The starting design was a 78-residue minibinder that laid its first two helices against the carrier domain of polyketide synthase 2 from Metarhizium anisopliae.

Target sequence: DTTLNRVCAIIAEEVGISVQELSSSQDFQELGIDSLSSLTILSRVREELQLDLESDFFDTHPSFYALQKALCGSE

Starting design: SPRRYLESLRILVKIVRDLKADPRLTRAVYRVKKAQIIAALERLERQAKSEEERRAAAEVRAAVFRLLREIDRKLGIQ

A model of the two together, with the target as the first chain:
């Protein structure tokens, strides 16, 4: 699995949606990501994937396209 | 990074303070949020890697549980 796939799995689980719903999203705020879910997702990503993303990550990467651009270049 | 870790701790405290300040908070919503907050705290405690981070996590634990007790009292959960 790619880093993108692993991060998406964590996001989808915490939000309670499918990976397909996540991959079609143009606006993560509409999916209901809030401060607590963001903190939880980022801490899981840090712990499970050893990837230490910024606390404002979902503010600066608010769509699947932005997420893809940020993570696919880091593999 | 140590900066990102310490920031995560501060954000958690802010989340709990904001929850305490929310006039619309119900016992049902709080029960779910409380569990999620405690889980997030425990995860951050496991992630502490330096003595500085461990000390900060201990201080945040004390602050979070103090705030949760205050919310419990506000909502009549005893």
């Amino acid at each position: 699995d790619t880093t993108l796939n692993r991060v998406c799995a964590i996001i989808a689980e915490e939000v309670g949606i499918s990976v397909q719903e996540l991959s079609s999203s143009q606006d993560f705020q509409e999916l209901g990501i809030d401060s607590l879910s963001s903190l939880t997702i980022l801490s899981r990503v840090r712990e499970e994937l050893q990837l230490d993303l910024e606390s404002d990550f979902f503010d600066t990467h608010p769509s699947f396209y932005a997420l893809q651009k940020a993570l696919c270049g880091s593999e | 990074s140590p900066r990102r870790y310490l920031e995560s701790l501060r954000i958690l405290v802010k989340i709990v303070r904001d929850l305490k300040a929310d006039p619309r908070l119900t016992r049902a919503v709080y029960r779910v949020k409380k569990a999620q907050i405690i889980a997030a705290l425990e995860r951050l405690e496991r992630q502490a890697k330096s003595e500085e981070e461990r000390r900060a996590a201990a201080e945040v634990r004390a602050a979070v549980f103090r705030l949760l007790r205050e919310i419990d009292r506000k909502l009549g959960i005893q």

The binder's Leu12, Ile15, Gln36 and Ile37 covered a hydrophobic patch formed by target Leu36 and Leu39. Its N-terminal end reached target Asp52, Glu54 and Ser55, while helix 2 formed salt bridges to target Asp34 and Glu47. All structures and effects here come from prediction rather than measurement, and real binding may differ.

The first mutant put lysine in place of Arg4 and glutamine in place of Tyr5, and predicted affinity rose. Lys4 kept the arginine's hydrogen bond to the backbone of target Asp52 and its salt bridge to Glu54. Gln5 hydrogen-bonded to target Arg46, where tyrosine had made no steady contact. Neither mutation could be credited alone, but the pair became the reference, the best design so far.

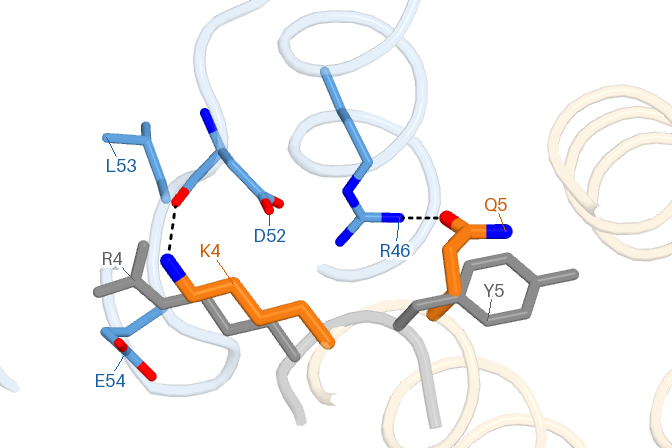
Lys4 and Gln5 near target Arg46, Asp52 and Glu54, with old side chains gray, new ones orange and target residues blue. In every panel, a dashed line is a polar contact in that particular model; only those that persist from model to model count as bonds in the text.

With lysine in place of Arg43, computed binding went down sharply. The arginine had lain against target Ser43 and Arg44 and paired with Glu47, whereas lysine touched only Arg44. The binder's Arg46 also lost its bridge to Glu47. Arginine's longer reach and flat guanidinium group may have mattered beyond its charge.

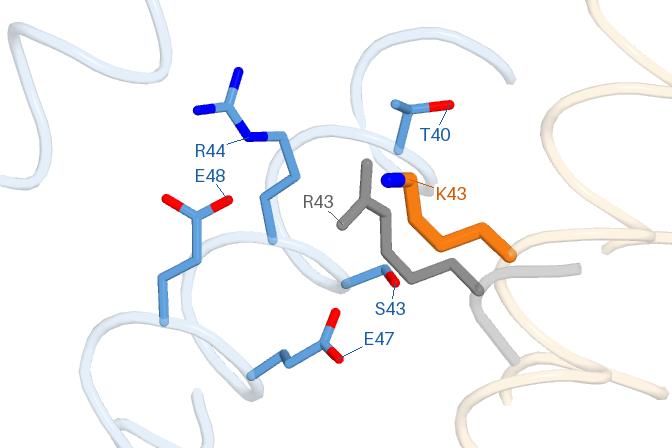
Lysine in place of Arg43, with target Ser43, Arg44 and Glu47.

Tyrosine in place of Gln5, with asparagine in place of binder Arg46, came out behind in the prediction. Tyrosine only grazed target Arg46, and the short, neutral asparagine gave up the salt bridge to target Glu47. Either loss could have contributed.

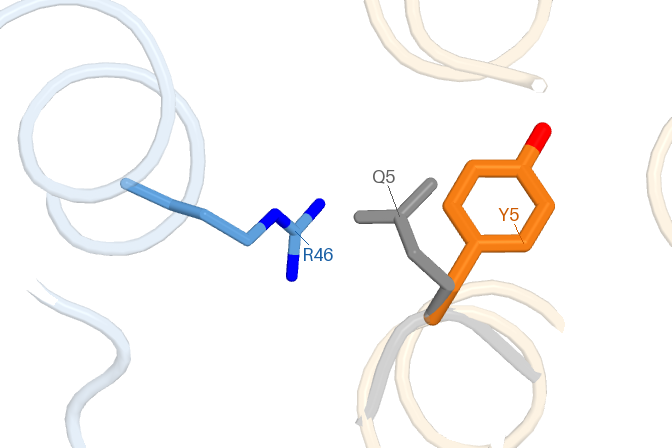
Tyrosine in place of Gln5, beside target Arg46.

Predicted binding was much weaker with lysine in place of Arg3 and leucine in place of Ile15. Position 3 had no steady contact either way. Ile15 had spanned target Ser35, Leu36 and Leu39, but leucine, which branches farther from the backbone, missed Leu39. Gln5 also lost its hydrogen bond. Poorer packing at position 15 seemed the likelier cause, though it was not isolated.

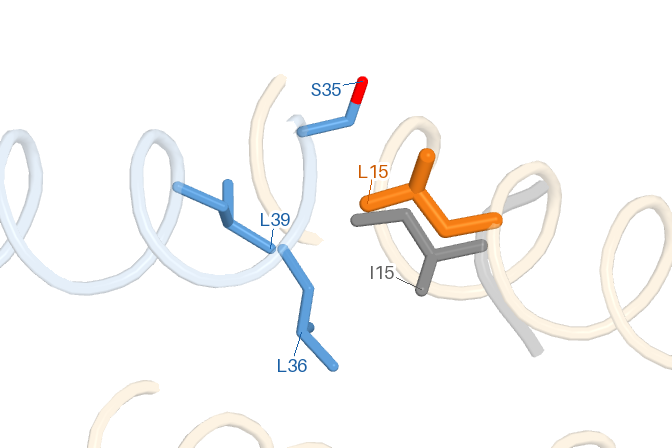
Leucine in place of Ile15, with target Ser35, Leu36 and Leu39.

Leucine in place of Gln47 was expected to help. It traded hydrogen bonds to target Arg46 and the Ser43 backbone for packing against Arg46 and Glu47, and binder Arg43 now leaned on Glu47 too. Charged side chains have nonpolar stems, which leucine probably exploited. This mutant became the reference.

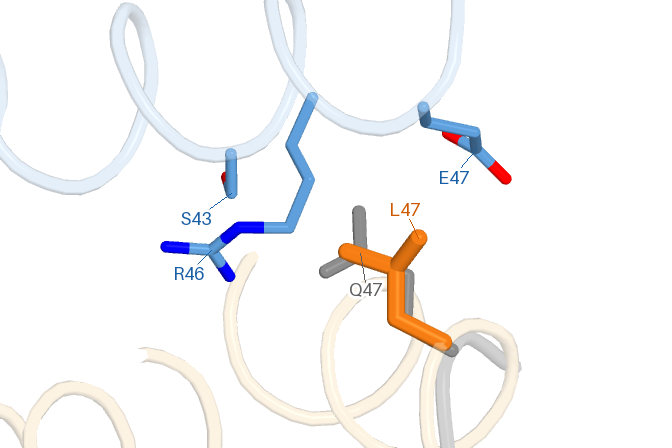
Leucine in place of Gln47, with target Ser43, Arg46 and Glu47.

Alanine in place of Gln36, together with tyrosine in place of Arg43, made predicted affinity fall steeply. The binder could no longer be placed with confidence, so its new contacts were unknown. The mutations removed a side chain that had rested on target Leu36 and the charge that had paired with Glu47.

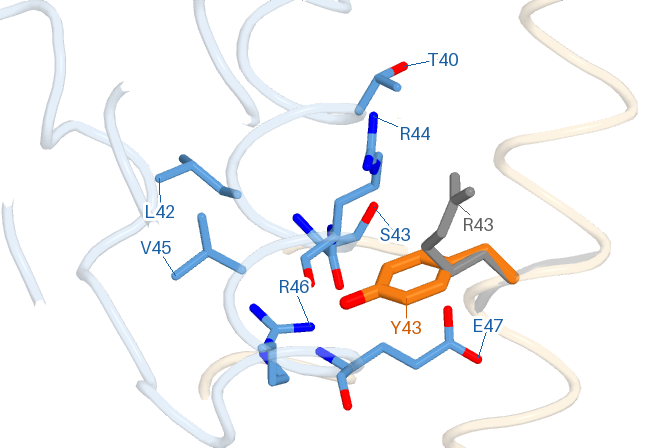
Tyrosine in place of Arg43, laid onto the earlier design's pose near target Ser43, Arg44 and Glu47.

Computed binding went up with methionine in place of Pro2 and leucine in place of Ala40. Position 2 stayed clear of the target. Alanine had hardly reached target Thr40, whereas leucine packed against Leu39. Binder Ile11 took over from Leu12 on that same residue, and Lys33 settled against target Leu36. Fuller cover of the hydrophobic patch was a plausible explanation, and both mutations entered the reference.

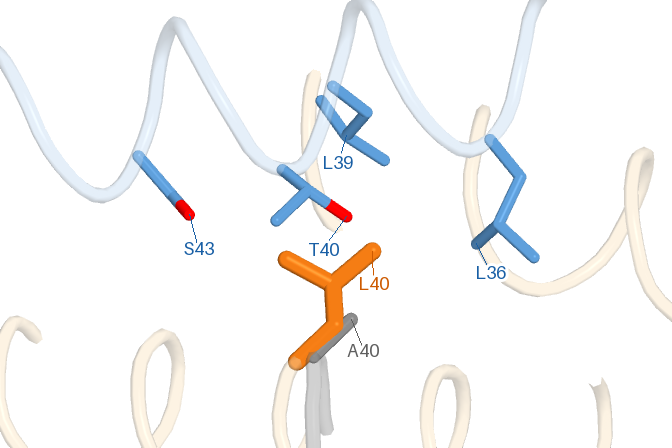
Leucine in place of Ala40, with target Leu36, Leu39 and Thr40.

Restoring arginine in place of Lys4 left predicted affinity about the same. Arginine kept the lysine's contacts and added a salt bridge to target Asp52, so this acidic loop apparently accepted either base. The reference kept lysine.

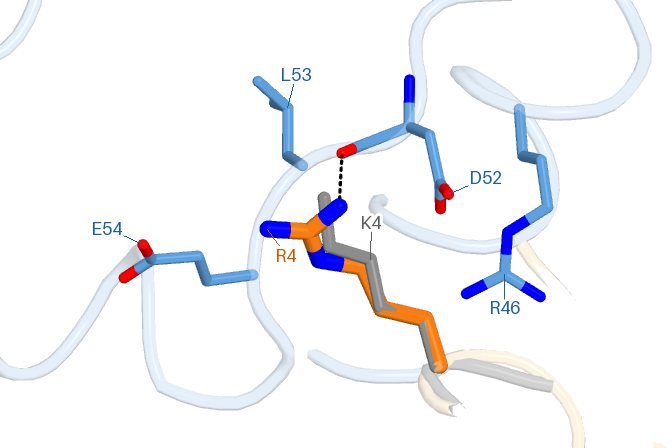
Arginine in place of Lys4, with target Asp52 and Glu54.

Arginine in place of Lys33 and methionine in place of Leu47 together made little difference to computed binding, and were not kept. Arg33 preserved the bridge to target Asp34 but left Leu36. Methionine packed on target Arg46 and Glu47 as leucine had, consistent with a site suited to nonpolar chains.

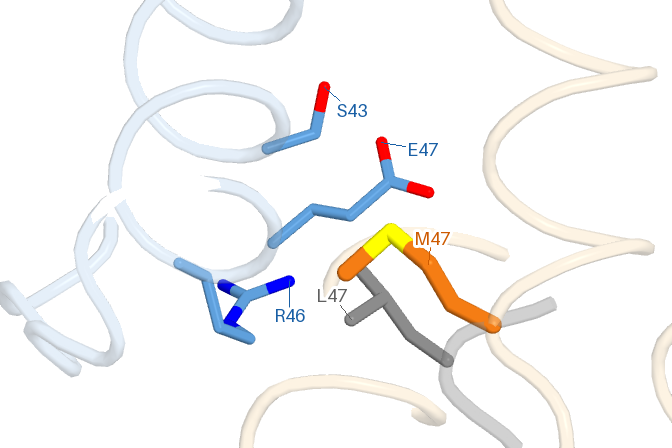
Methionine in place of Leu47, with target Arg46 and Glu47.

Methionine in place of Ile15 was expected to hurt badly. It still touched target Ser35, Leu36 and Leu39, so the contacts did not explain the drop. Perhaps the compact, branched isoleucine fitted more snugly.

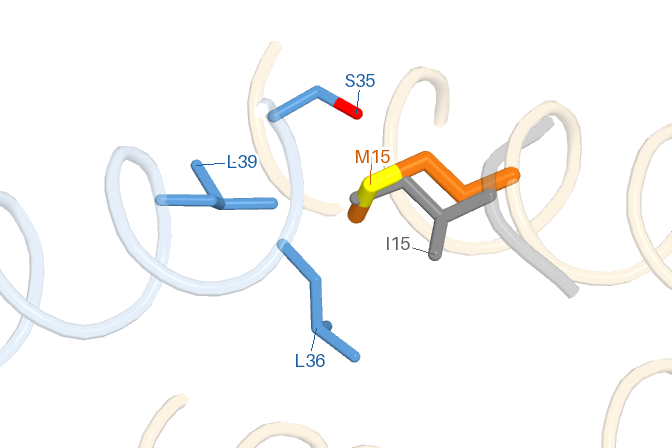
Methionine in place of Ile15, with target Ser35, Leu36 and Leu39.

A mutant with methionine in place of Leu40 came out far behind in the prediction. The longer chain reached beyond target Leu39 to Thr40 and Ser43, but binder Lys33, Arg43 and Leu47 lost packing on target Leu36, Glu47 and Arg46, respectively. It may have shifted helix 2 out of its best fit.

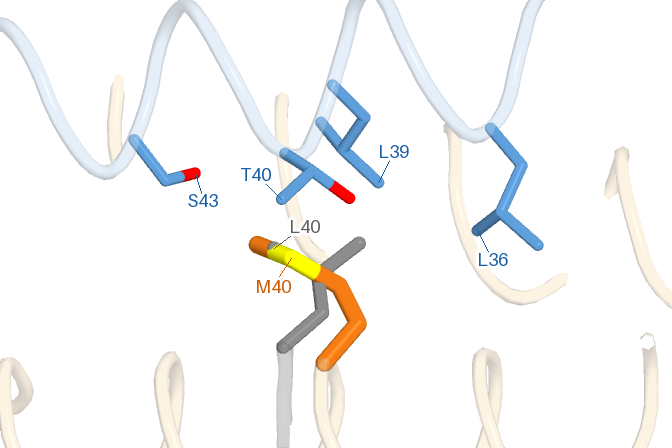
Methionine in place of Leu40, with target Leu39, Thr40 and Ser43.

Predicted affinity fell a long way with threonine in place of Ile11 and lysine in place of Leu47. Threonine still met target Leu39, though with less nonpolar surface. Lysine stayed against target Glu47 but left Arg46, possibly repelled by its charge. Binder Arg3 and Gln5 also lost polar contacts, and the blame could not be apportioned.

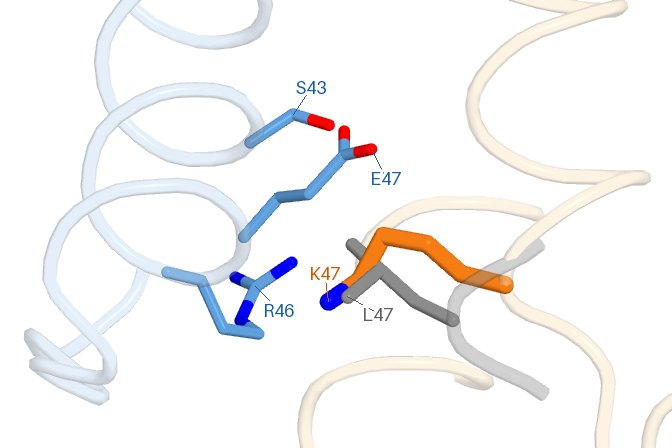
Lysine in place of Leu47, with target Arg46 and Glu47.

Phenylalanine in place of Leu12 came out level in the prediction and was not adopted. The ring packed on target Leu39, which leucine had only brushed, but binder Ile11 lost its hold there. One contact seemed simply to replace another.

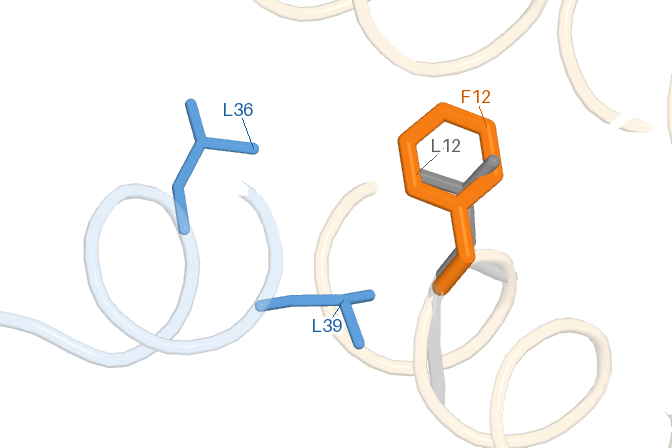
Phenylalanine in place of Leu12, with target Leu36 and Leu39.

Lysine in place of Arg43, tried on the current reference, again made predicted binding much weaker. This time lysine kept the salt bridge to target Glu47, but did not pack against it, and binder Arg46 once more lost its own bridge. Arginine at position 43 perhaps helped hold this charged cluster together.

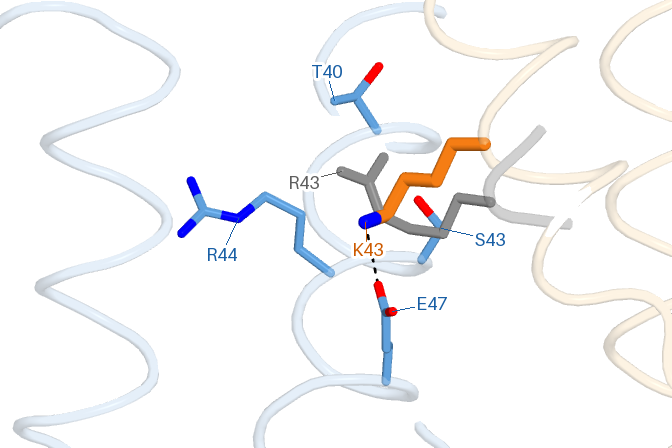
Lysine in place of Arg43, with target Ser43, Arg44 and Glu47.

With tyrosine in place of Gln5 and isoleucine in place of Val64, computed binding hardly moved, and the reference stood. Tyrosine packed on target Arg46 instead of hydrogen-bonding to it, while position 64, in helix 3, made no steady target contact. The glutamine therefore looked replaceable, suggesting that the earlier decline with Tyr5 owed more to losing binder Arg46.

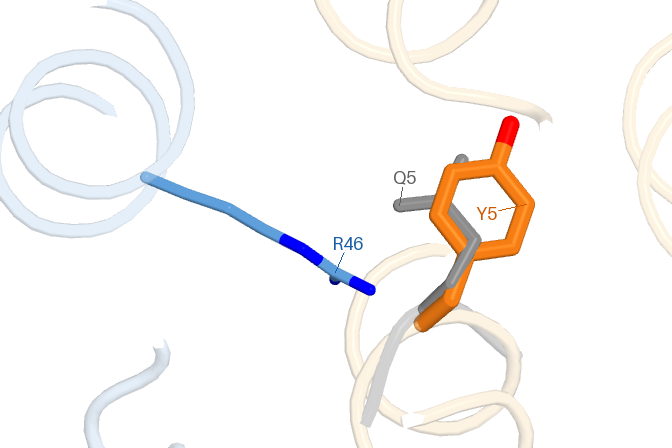
Tyrosine in place of Gln5, beside target Arg46.

Lysine in place of Arg3, with phenylalanine in place of Ile15, lowered predicted affinity. Lysine lacked the salt bridge that Arg3 now made to target Glu54. The ring, probably too bulky for the site, retained target Leu36 but lost Ser35 and Leu39. Both mutations may have played a part.

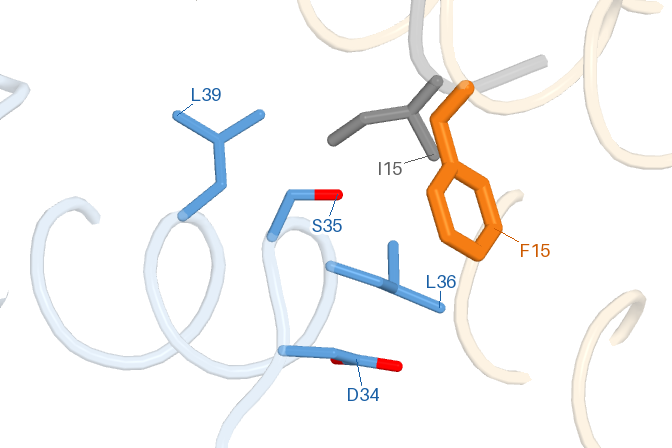
Phenylalanine in place of Ile15, with target Ser35, Leu36 and Leu39.

The best design overall was the reference carrying Met2, Lys4, Gln5, Leu40 and Leu47. Its interface was confidently modelled, and its predicted binding was far stronger than that of the start.

Final design: SMRKQLESLRILVKIVRDLKADPRLTRAVYRVKKAQIIALLERLERLAKSEEERRAAAEVRAAVFRLLREIDRKLGIQ

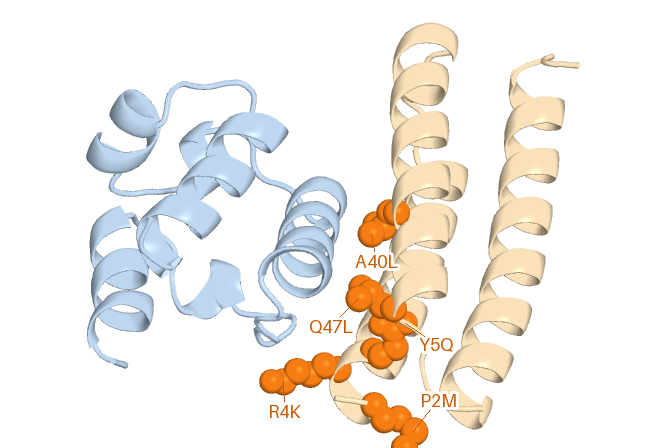
The whole final complex, target pale blue and binder pale orange, with side chains that differ from the start as orange spheres.

For this target, the predictions favored closely fitted, branched hydrophobic side chains over its Leu36 and Leu39: binder Ile15 and Leu40, supported by Ile11 and Ile37. Around target Arg46 and Glu47, they favored binder arginines at 43 and 46 and a nonpolar residue at 47. At the edges, either lysine or arginine served at position 4, facing target Asp52 and Glu54, and at 33, facing Asp34, while positions 5 and 12 tolerated aromatic rings. The clearest things to avoid were methionine at 15 or 40 and lysine at 43. Paired mutations also cautioned against leucine or phenylalanine at 15, removing the charge at 43 or 46, and polar substitutions at 11 and 47.